Changing a nanobody against a HigB family toxin

The target is a type II toxin-antitoxin system HigB family toxin from Hymenobacter, possibly a single domain of it.

Target sequence: MVIIKLQPLRDFIAAYPDARASLSQWITTVEQADWGTPNELKSVYPNASLVANDRVVFNISGNRYRLVVLIIYRVRTVFIRFIGPHSAYDQLDVATV

Starting nanobody, numbered sequentially along the chain: EVQLVESGGGLVRAGGSLRLSCAASLRIDSSDFIVVGWFRQDPGKEREFVAAIQGRRGITSYPDSVKGRFTISKDNARNAVYLQMNNLKPEDTAVYYCAVNLAESDTGDDSFYWGQGTQVTVSS

Predicted structure:
């Protein structure tokens, strides 16, 4: 999969160093993945939440952080939409972020 | 209106090469959210992902089945996307489709705009 863009994740790790291991593993896994369907993603990340408008929510560093992405599976592209603490995530409209 | 026109298909022997072209009616480099892809379809099967290019940044993606043999590229001045297919195999025989997704305002597979397709036939 291609991730657009990595810089927000690097900036987040600088601000929240305890996210580094979890986010770095997520980046490596996604970059090497070839998910053409949501089911293929769920086989690797069974706890990921599939949301409306092709949004997917990942837990980062346990339950401390939420990562929201938009996935266009047919072109193997992942857009970073939000990364932040659980409290900031609770205020989002995830389907439109 | 988004329009995509494929050309360059044909009959080629195994081990040969073809170059497909996709002329787009939109500027493919106008946004980070524009992704252009090539797909192929065998009769009675779903369309299979072949290659993608991000319109602005030019980042490319390929499945393992074509990696190292196929190259997607773009020409911003011509609003065109290309698929260079080398070392062709009989298994590459399919109708090849160009498609674009505009992820900024529409996020599902139903938001794809498709060309009409071009036939590629690889004989043994």
């Amino acid at each position: 999969m291609v991730i657009i863009k990595l810089q927000p994740l690097r900036d987040f790790i600088a601000a929240y160093p305890d996210a580094r291991a979890s986010l770095s593993q997520w980046i490596t896994t996604v970059e090497q993945a070839d998910w053409g369907t949501p089911n293929e993603l769920k086989s690797v990340y069974p706890n990921a939440s599939l949301v409306a408008n092709d949004r997917v929510v990942f837990n980062i560093s346990g339950n401390r952080y939420r990562l929201v992405v938009l996935i266009i599976y047919r072109v193997r592209t992942v857009f970073i939409r939000f990364i932040g603490p659980h409290s900031a995530y609770d205020q989002l409209d995830v389907a439109t972020v | 209106e988004v329009q995509l026109v494929e050309s360059g298909g044909g009959l080629v022997r195994a081990g040969g090469s073809l170059r497909l072209s996709c002329a787009a009616s939109l500027r493919i480099d106008s946004s980070d959210f524009i992704v252009v892809g090539w797909f192929r379809q065998d009769p009675g099967k779903e369309r299979e992902f072949v290659a993608a290019i991000q319109g602005r940044r030019g980042i490319t993606s390929y499945p393992d089945s074509v990696k190292g043999r196929f190259t997607i590229s773009k020409d911003n001045a011509r609003n065109a996307v290309y698929l260079q297919m080398n070392n062709l195999k009989p298994e590459d025989t399919a109708v090849y489709y160009c498609a674009v997704n505009l992820a900024e305002s529409d996020t599902g597979d139903d938001s794809f705009y498709w060309g009409q397709g071009t036939q590629v036939t690889v004989s043994s």

All structures and outcomes here are computed predictions, with no experiment behind them.

The first trial, F112Y, is a large predicted setback against the starting design. The binder's Phe112, in CDR3, rests against the target's Ile72, Arg74 and Val75, and with tyrosine there the model cannot place the binder reliably. Tyrosine differs only by a hydroxyl, so a reasonable inference is that this largely greasy spot has little room for a polar tip. Phe112 stays.

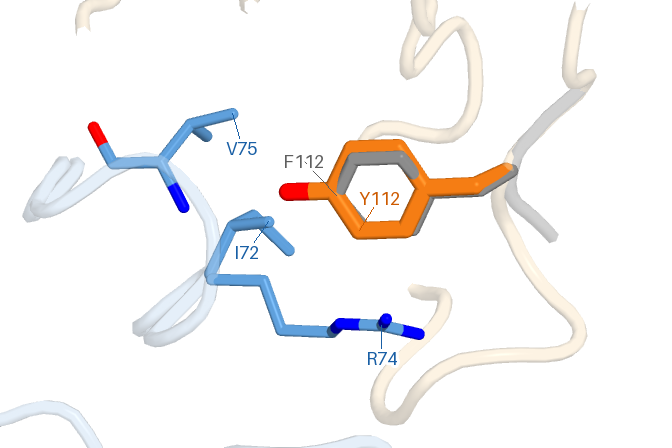
F112Y, laid onto the earlier design's pose, beside target Ile72, Arg74 and Val75, with the old side chain gray, the new one orange and target residues blue. Throughout, dashed lines are the polar contacts of just the one model drawn; only those that persist from model to model count as bonds in the text.

According to the model, F33Y probably enhances recognition of the target. The binder's residue 33, in CDR1, lies against Phe79 on a target strand both before and after the change. The aromatic contact survives, and the new hydroxyl offers a hydrogen-bonding group near the target's Arg81, although no such bond is evident at this stage. F33Y is carried forward into the running best.

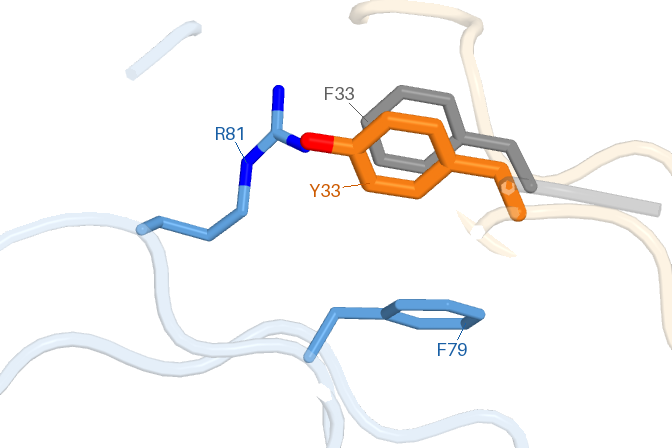
F33Y with target Phe79 and Arg81.

The binder with L102D is a stronger predicted hit than the running best. Neither leucine nor aspartate at this CDR3 position keeps steady contact with the target, so the contacts do not explain the gain. An effect on loop shape or overall charge is possible but unproven. L102D is kept alongside F33Y.

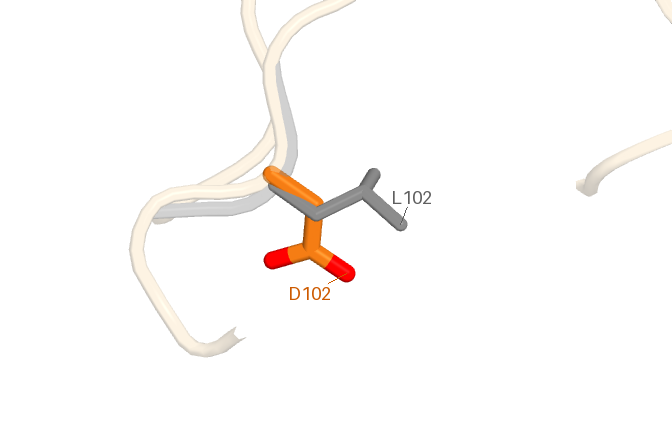
L102D, with no target residue close enough to be drawn.

With V35A, predicted affinity goes sharply down. The binder's Val35, in CDR1, nestles against the target's Val75 and Thr77, whereas the alanine variant has no dependable docked arrangement. Alanine lacks the two methyl branches of valine, and losing them probably leaves a gap in a closely fitted nonpolar contact. Val35 stays.

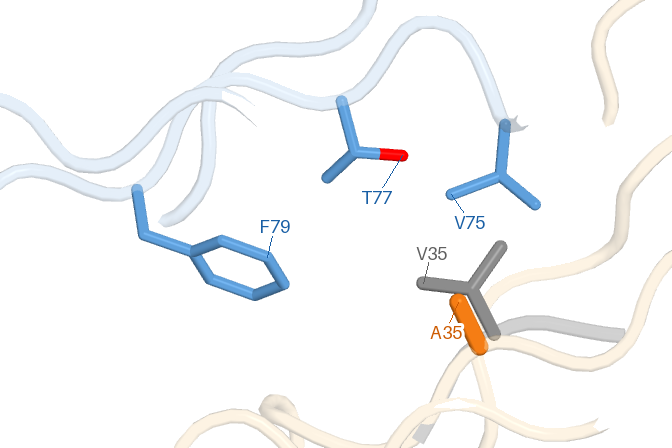
V35A with target Val75, Thr77 and Phe79.

For the N101H variant, predicted binding deteriorates. The binder's Asn101, in CDR3, leans on the target's Ile72, and histidine does the same. Since the partner is unchanged, the explanation is uncertain, but a bulkier polar ring may be an awkward neighbor for that hydrocarbon side chain. The change is dropped.

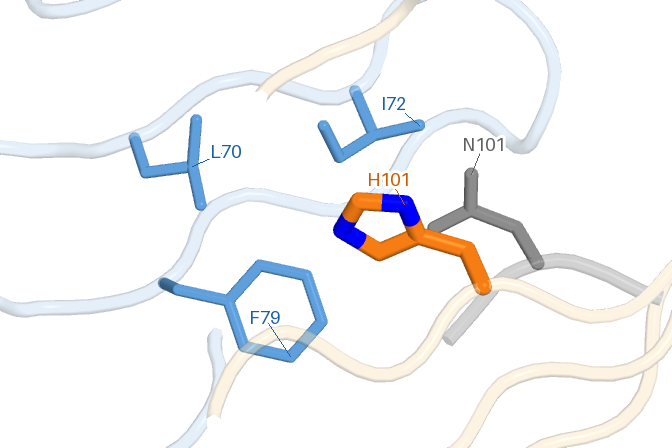
N101H with target Leu70, Ile72 and Phe79.

D110G comes out as a neutral change in the prediction. The binder's Asp110, in CDR3, only grazes the target's Arg74, and glycine makes no lasting contact. Aspartate near arginine can look valuable, but this pair appears to contribute little. The running best retains Asp110.

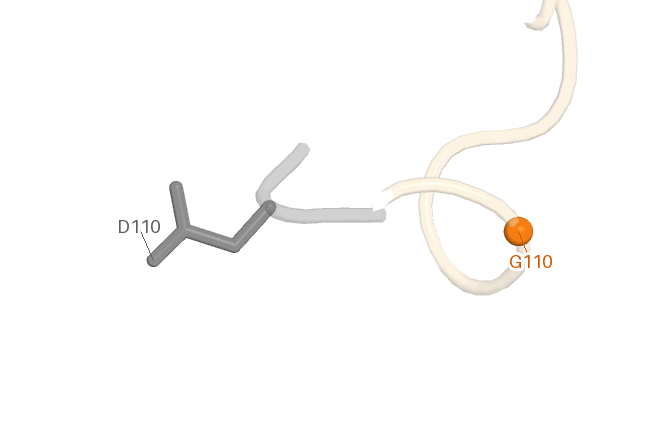
D110G, with the old binder laid onto the new pose and no target residue close enough to be drawn.

The model suggests that G108L impairs recognition of the target. Glycine and leucine at this CDR3 position both just brush Asp54 in a target loop, so the larger side chain finds no useful surface. Elsewhere, the binder's Tyr33 gains contact with the target's Arg81, while the binder's Asp32 stops packing against the target's Lys5. Glycine allows backbone shapes that leucine disfavors, and replacing it may shift how the binder sits. Gly108 stays.

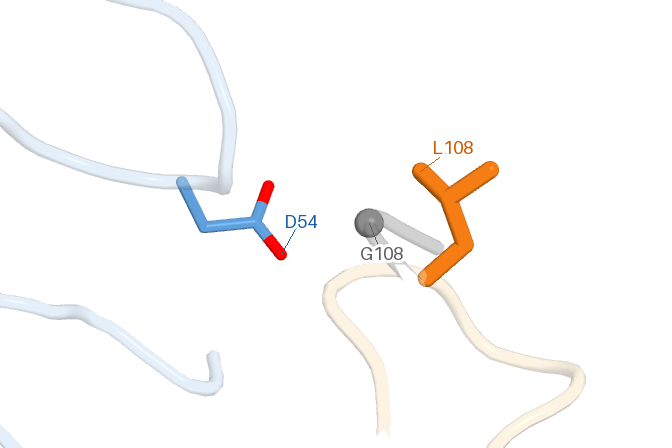
G108L beside target Asp54, with the old binder laid onto the new pose.

The binder with F112M is a far weaker predicted hit than the running best. Where Phe112 covers the target's Ile72, Arg74 and Val75, methionine leaves the model without a trustworthy complex. Methionine is hydrophobic too, but it is flexible and has no flat face. Together with the tyrosine result, this suggests that the site needs both the shape of a ring and a nonpolar edge. Phe112 stays.

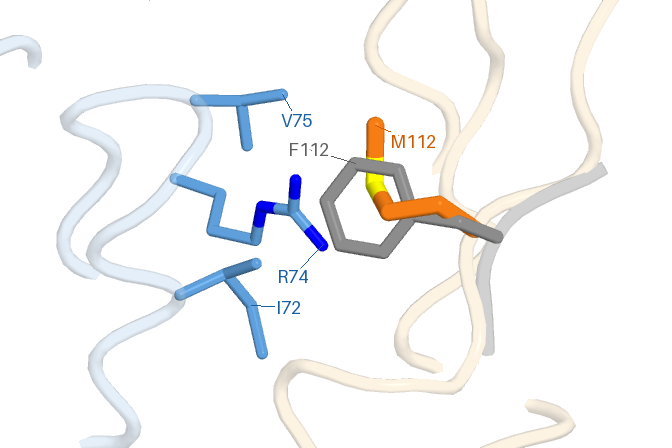
F112M with target Ile72, Arg74 and Val75.

With N101V, predicted affinity goes up. The binder's Asn101 presses against the target's Ile72, while valine touches Ile72 and Val75 only lightly. The added packing comes from other binder residues: Ala103 now reaches the target's Ile72, and Tyr33 reaches its Arg81. A compact nonpolar side chain may suit these surroundings better than asparagine or histidine and let its neighbors settle closer. N101V joins F33Y and L102D in the running best.

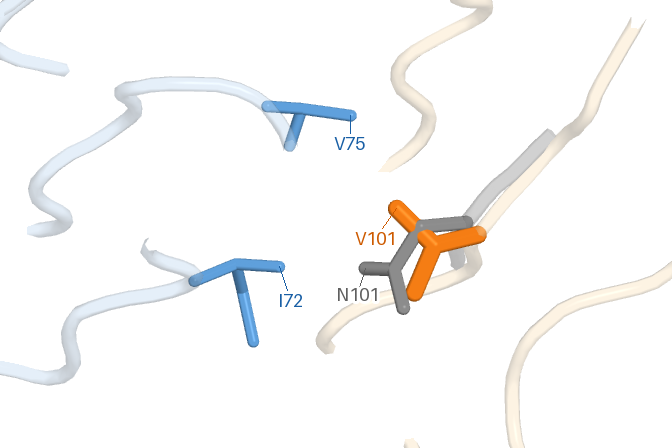
N101V with target Ile72 and Val75.

For the R57D variant, binding to the target probably deteriorates. The binder's Arg57, in CDR2, lies against the target's Lys5 despite their shared positive charge. Aspartate replaces that contact with a salt bridge, which looks better on paper. Perhaps the long arginine side chain supplies packing worth more than an exposed charge pair, especially since the binder's Asp32 already pairs with Lys5. Arg57 stays.

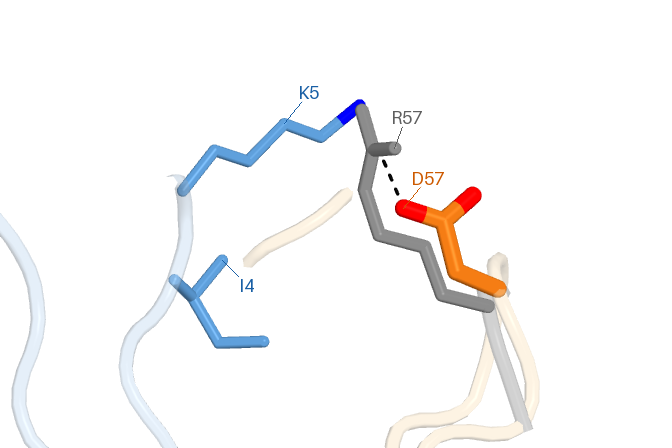
R57D with target Ile4 and Lys5.

V35A, tried now on the running best that includes Val101, is a large predicted setback. Once more, removing the binder valine that meets the target's Val75 and Thr77 leaves no reliable pose. The same result in two backgrounds strengthens the inference that this contact needs the bulk of valine. The change is discarded.

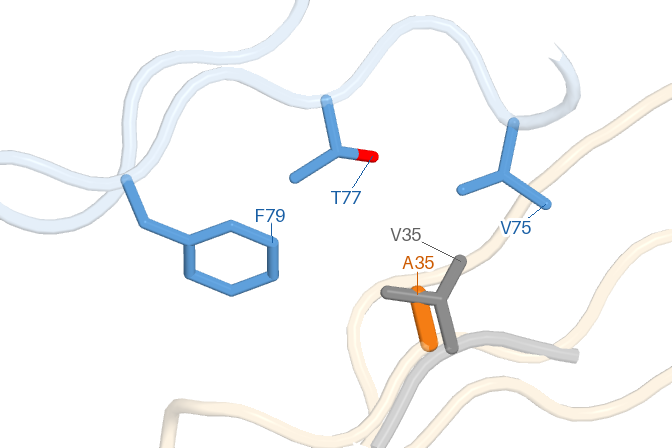
V35A in the Val101 background, with target Val75, Thr77 and Phe79.

By the model's account, T60V probably leaves recognition of the target intact. Threonine and valine at this CDR2 position each make only glancing contact with the target's Val2. They are similar in shape, and exchanging a hydroxyl for a methyl seems to matter little at the margin of the interface. The running best retains Thr60.

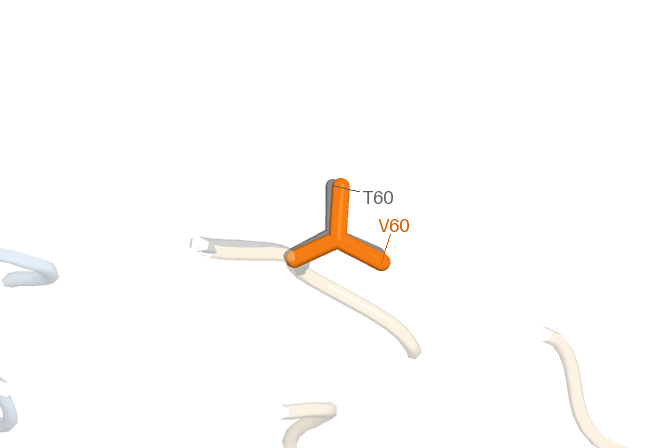
T60V, with no target residue close enough to be drawn.

The binder with D32N is a weaker predicted hit than the running best. The binder's Asp32, in CDR1, forms a salt bridge with the target's Lys5, whereas asparagine merely skims Ile4, Lys5 and Phe79. The binder's Thr107 gains a hydrogen bond to the target's Asp54 and contact with Ile72, but these do not make up the difference. Because asparagine keeps the size of aspartate while removing its charge, the lost salt bridge is the likely cause. Asp32 stays.

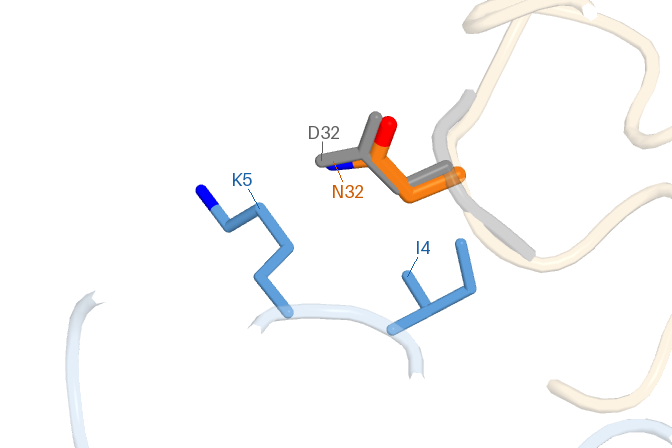
D32N with target Ile4 and Lys5.

With F112Y, this time made on the running best with its three changes, predicted affinity goes down. The loss is plain, though less severe than in the first trial, and there is now a pose to inspect. The binder's Phe112 contacts the target's Ile72, Arg74 and Val75, but tyrosine holds on to Arg74 alone. Losing both nonpolar partners supports the idea that the hydroxyl pushes the ring out of its preferred seat. Phe112 stays.

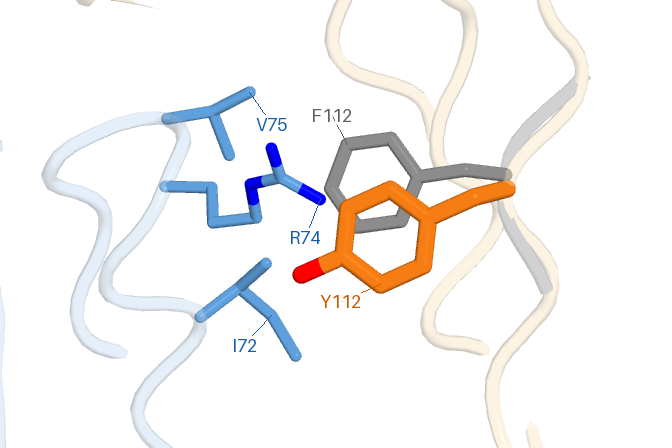
F112Y in the later background, with target Ile72, Arg74 and Val75.

For the S61E variant, predicted binding deteriorates greatly. The binder's Ser61, in CDR2, is only just within reach of the target's Val2 and Arg76. Glutamate makes fuller contact with both and with Met1, but it also brings a negative charge close to the target's Asp34. Meanwhile, the binder's Ala103 loses the target's Ile72. Repulsion and crowding probably outweigh the extra contact, which shows why a new charge must be checked against all its neighbors. Ser61 stays.

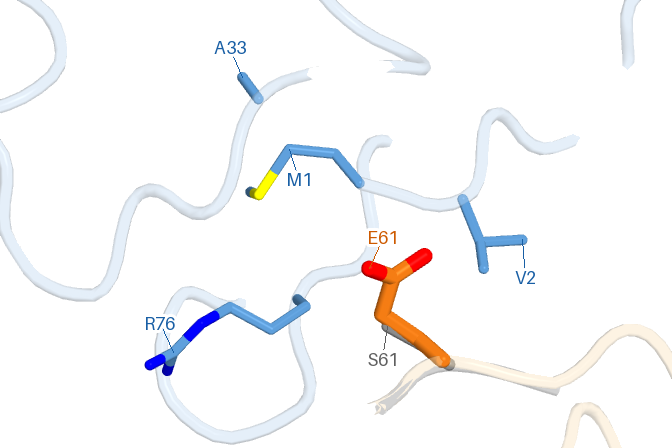
S61E with target Met1, Val2, Ala33 and Arg76.

A103G amounts to a predicted setback. The binder's Ala103, in CDR3, sits against the target's Ile72 and Phe79, and glycine trades those contacts for a backbone hydrogen bond to Arg81. The binder's Tyr33 loses both the packing and the hydrogen bond it has with Arg81 in the running best, and its Arg57 comes away from Lys5. New contacts from Tyr33 to the target's Ile4 and from Val101 to Ile72 do not compensate. The alanine methyl seems to fill a small space and steady the surrounding contacts, so it is retained.

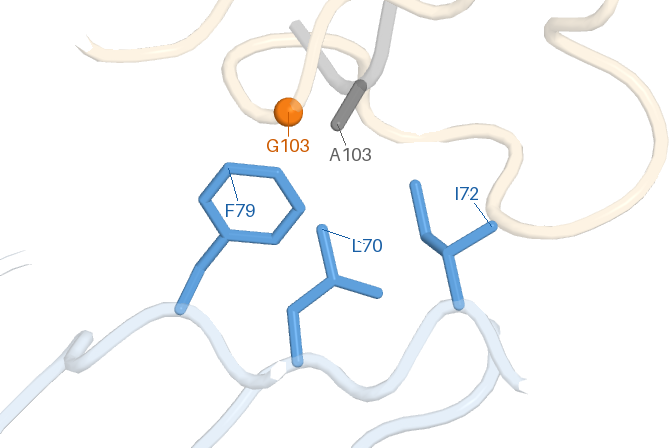
A103G with target Leu70, Ile72 and Phe79.

In the model, A103L probably impairs recognition of the target severely. Leucine keeps the target's Ile72 but loses Phe79. The binder's Tyr33 again gives up its packing and hydrogen bond with Arg81, and the binder's Val35 loses the target's Thr77. Contacts do appear from Tyr33, Ser61 and Val101 to the target's Lys5, Met1 and Val75, respectively, which suggests that the binder shifts to make room. With glycine apparently too small and leucine too large, Ala103 stays.

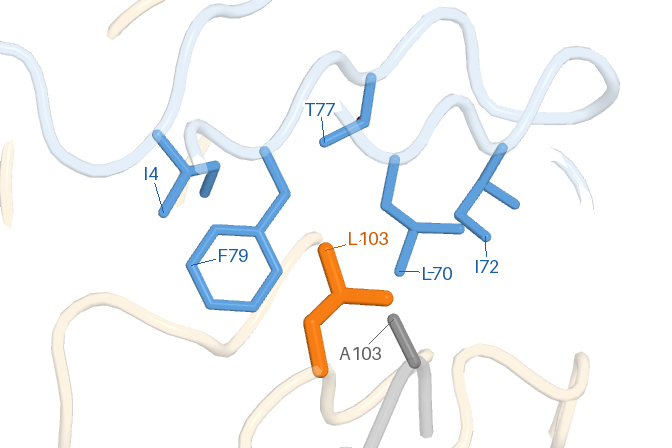
A103L with target Ile4, Leu70, Ile72, Thr77 and Phe79.

The best design overall carries F33Y+N101V+L102D. It is predicted to bind far better than the starting nanobody, with moderate confidence in the modelled interface.

Final sequence: EVQLVESGGGLVRAGGSLRLSCAASLRIDSSDYIVVGWFRQDPGKEREFVAAIQGRRGITSYPDSVKGRFTISKDNARNAVYLQMNNLKPEDTAVYYCAVVDAESDTGDDSFYWGQGTQVTVSS

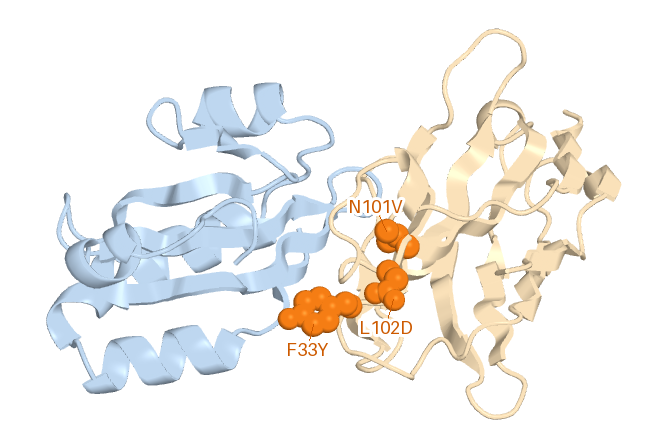
The whole final complex, with the target pale blue, the binder pale orange and the side chains that differ from the start shown as orange spheres.

The predictions favor a binder that fits closely over the target's Ile72, Val75, Thr77 and Phe79, with side chains of carefully matched size. On the binder, that means phenylalanine at 112, valine at 35, alanine at 103 and a compact nonpolar residue such as valine at 101. The binder's framework residues Phe39, Phe49 and Trp114 cover the target's stretch from Arg74 to Arg76, and in CDR2, Ala52, Gln54 and Ile59 meet the target's Val75, Ile4 and Val2, respectively. None of those binder positions is tested here.

Around that center, the predictions favor tyrosine at binder position 33, lying against the target's Phe79 and hydrogen bonding to Arg81, and both Asp32 and Arg57 beside the target's Lys5. The final model also has a salt bridge from the binder's Asp106 to the target's Arg55, whose importance is untested. Aspartate is preferred to leucine at binder position 102 for reasons the contacts do not reveal, while positions 60 and 110 tolerate the changes tried.

The changes to avoid, on these predictions, are adding a hydroxyl or removing the ring at 112, shrinking Val35, resizing Ala103, placing histidine at 101 or leucine at 108, neutralizing Asp32, reversing the charge at 57, and extending an acidic side chain from 61 toward the target's Asp34. An added contact or salt bridge is not enough in itself, and the changes favored here leave the close fit over the target's nonpolar patch intact.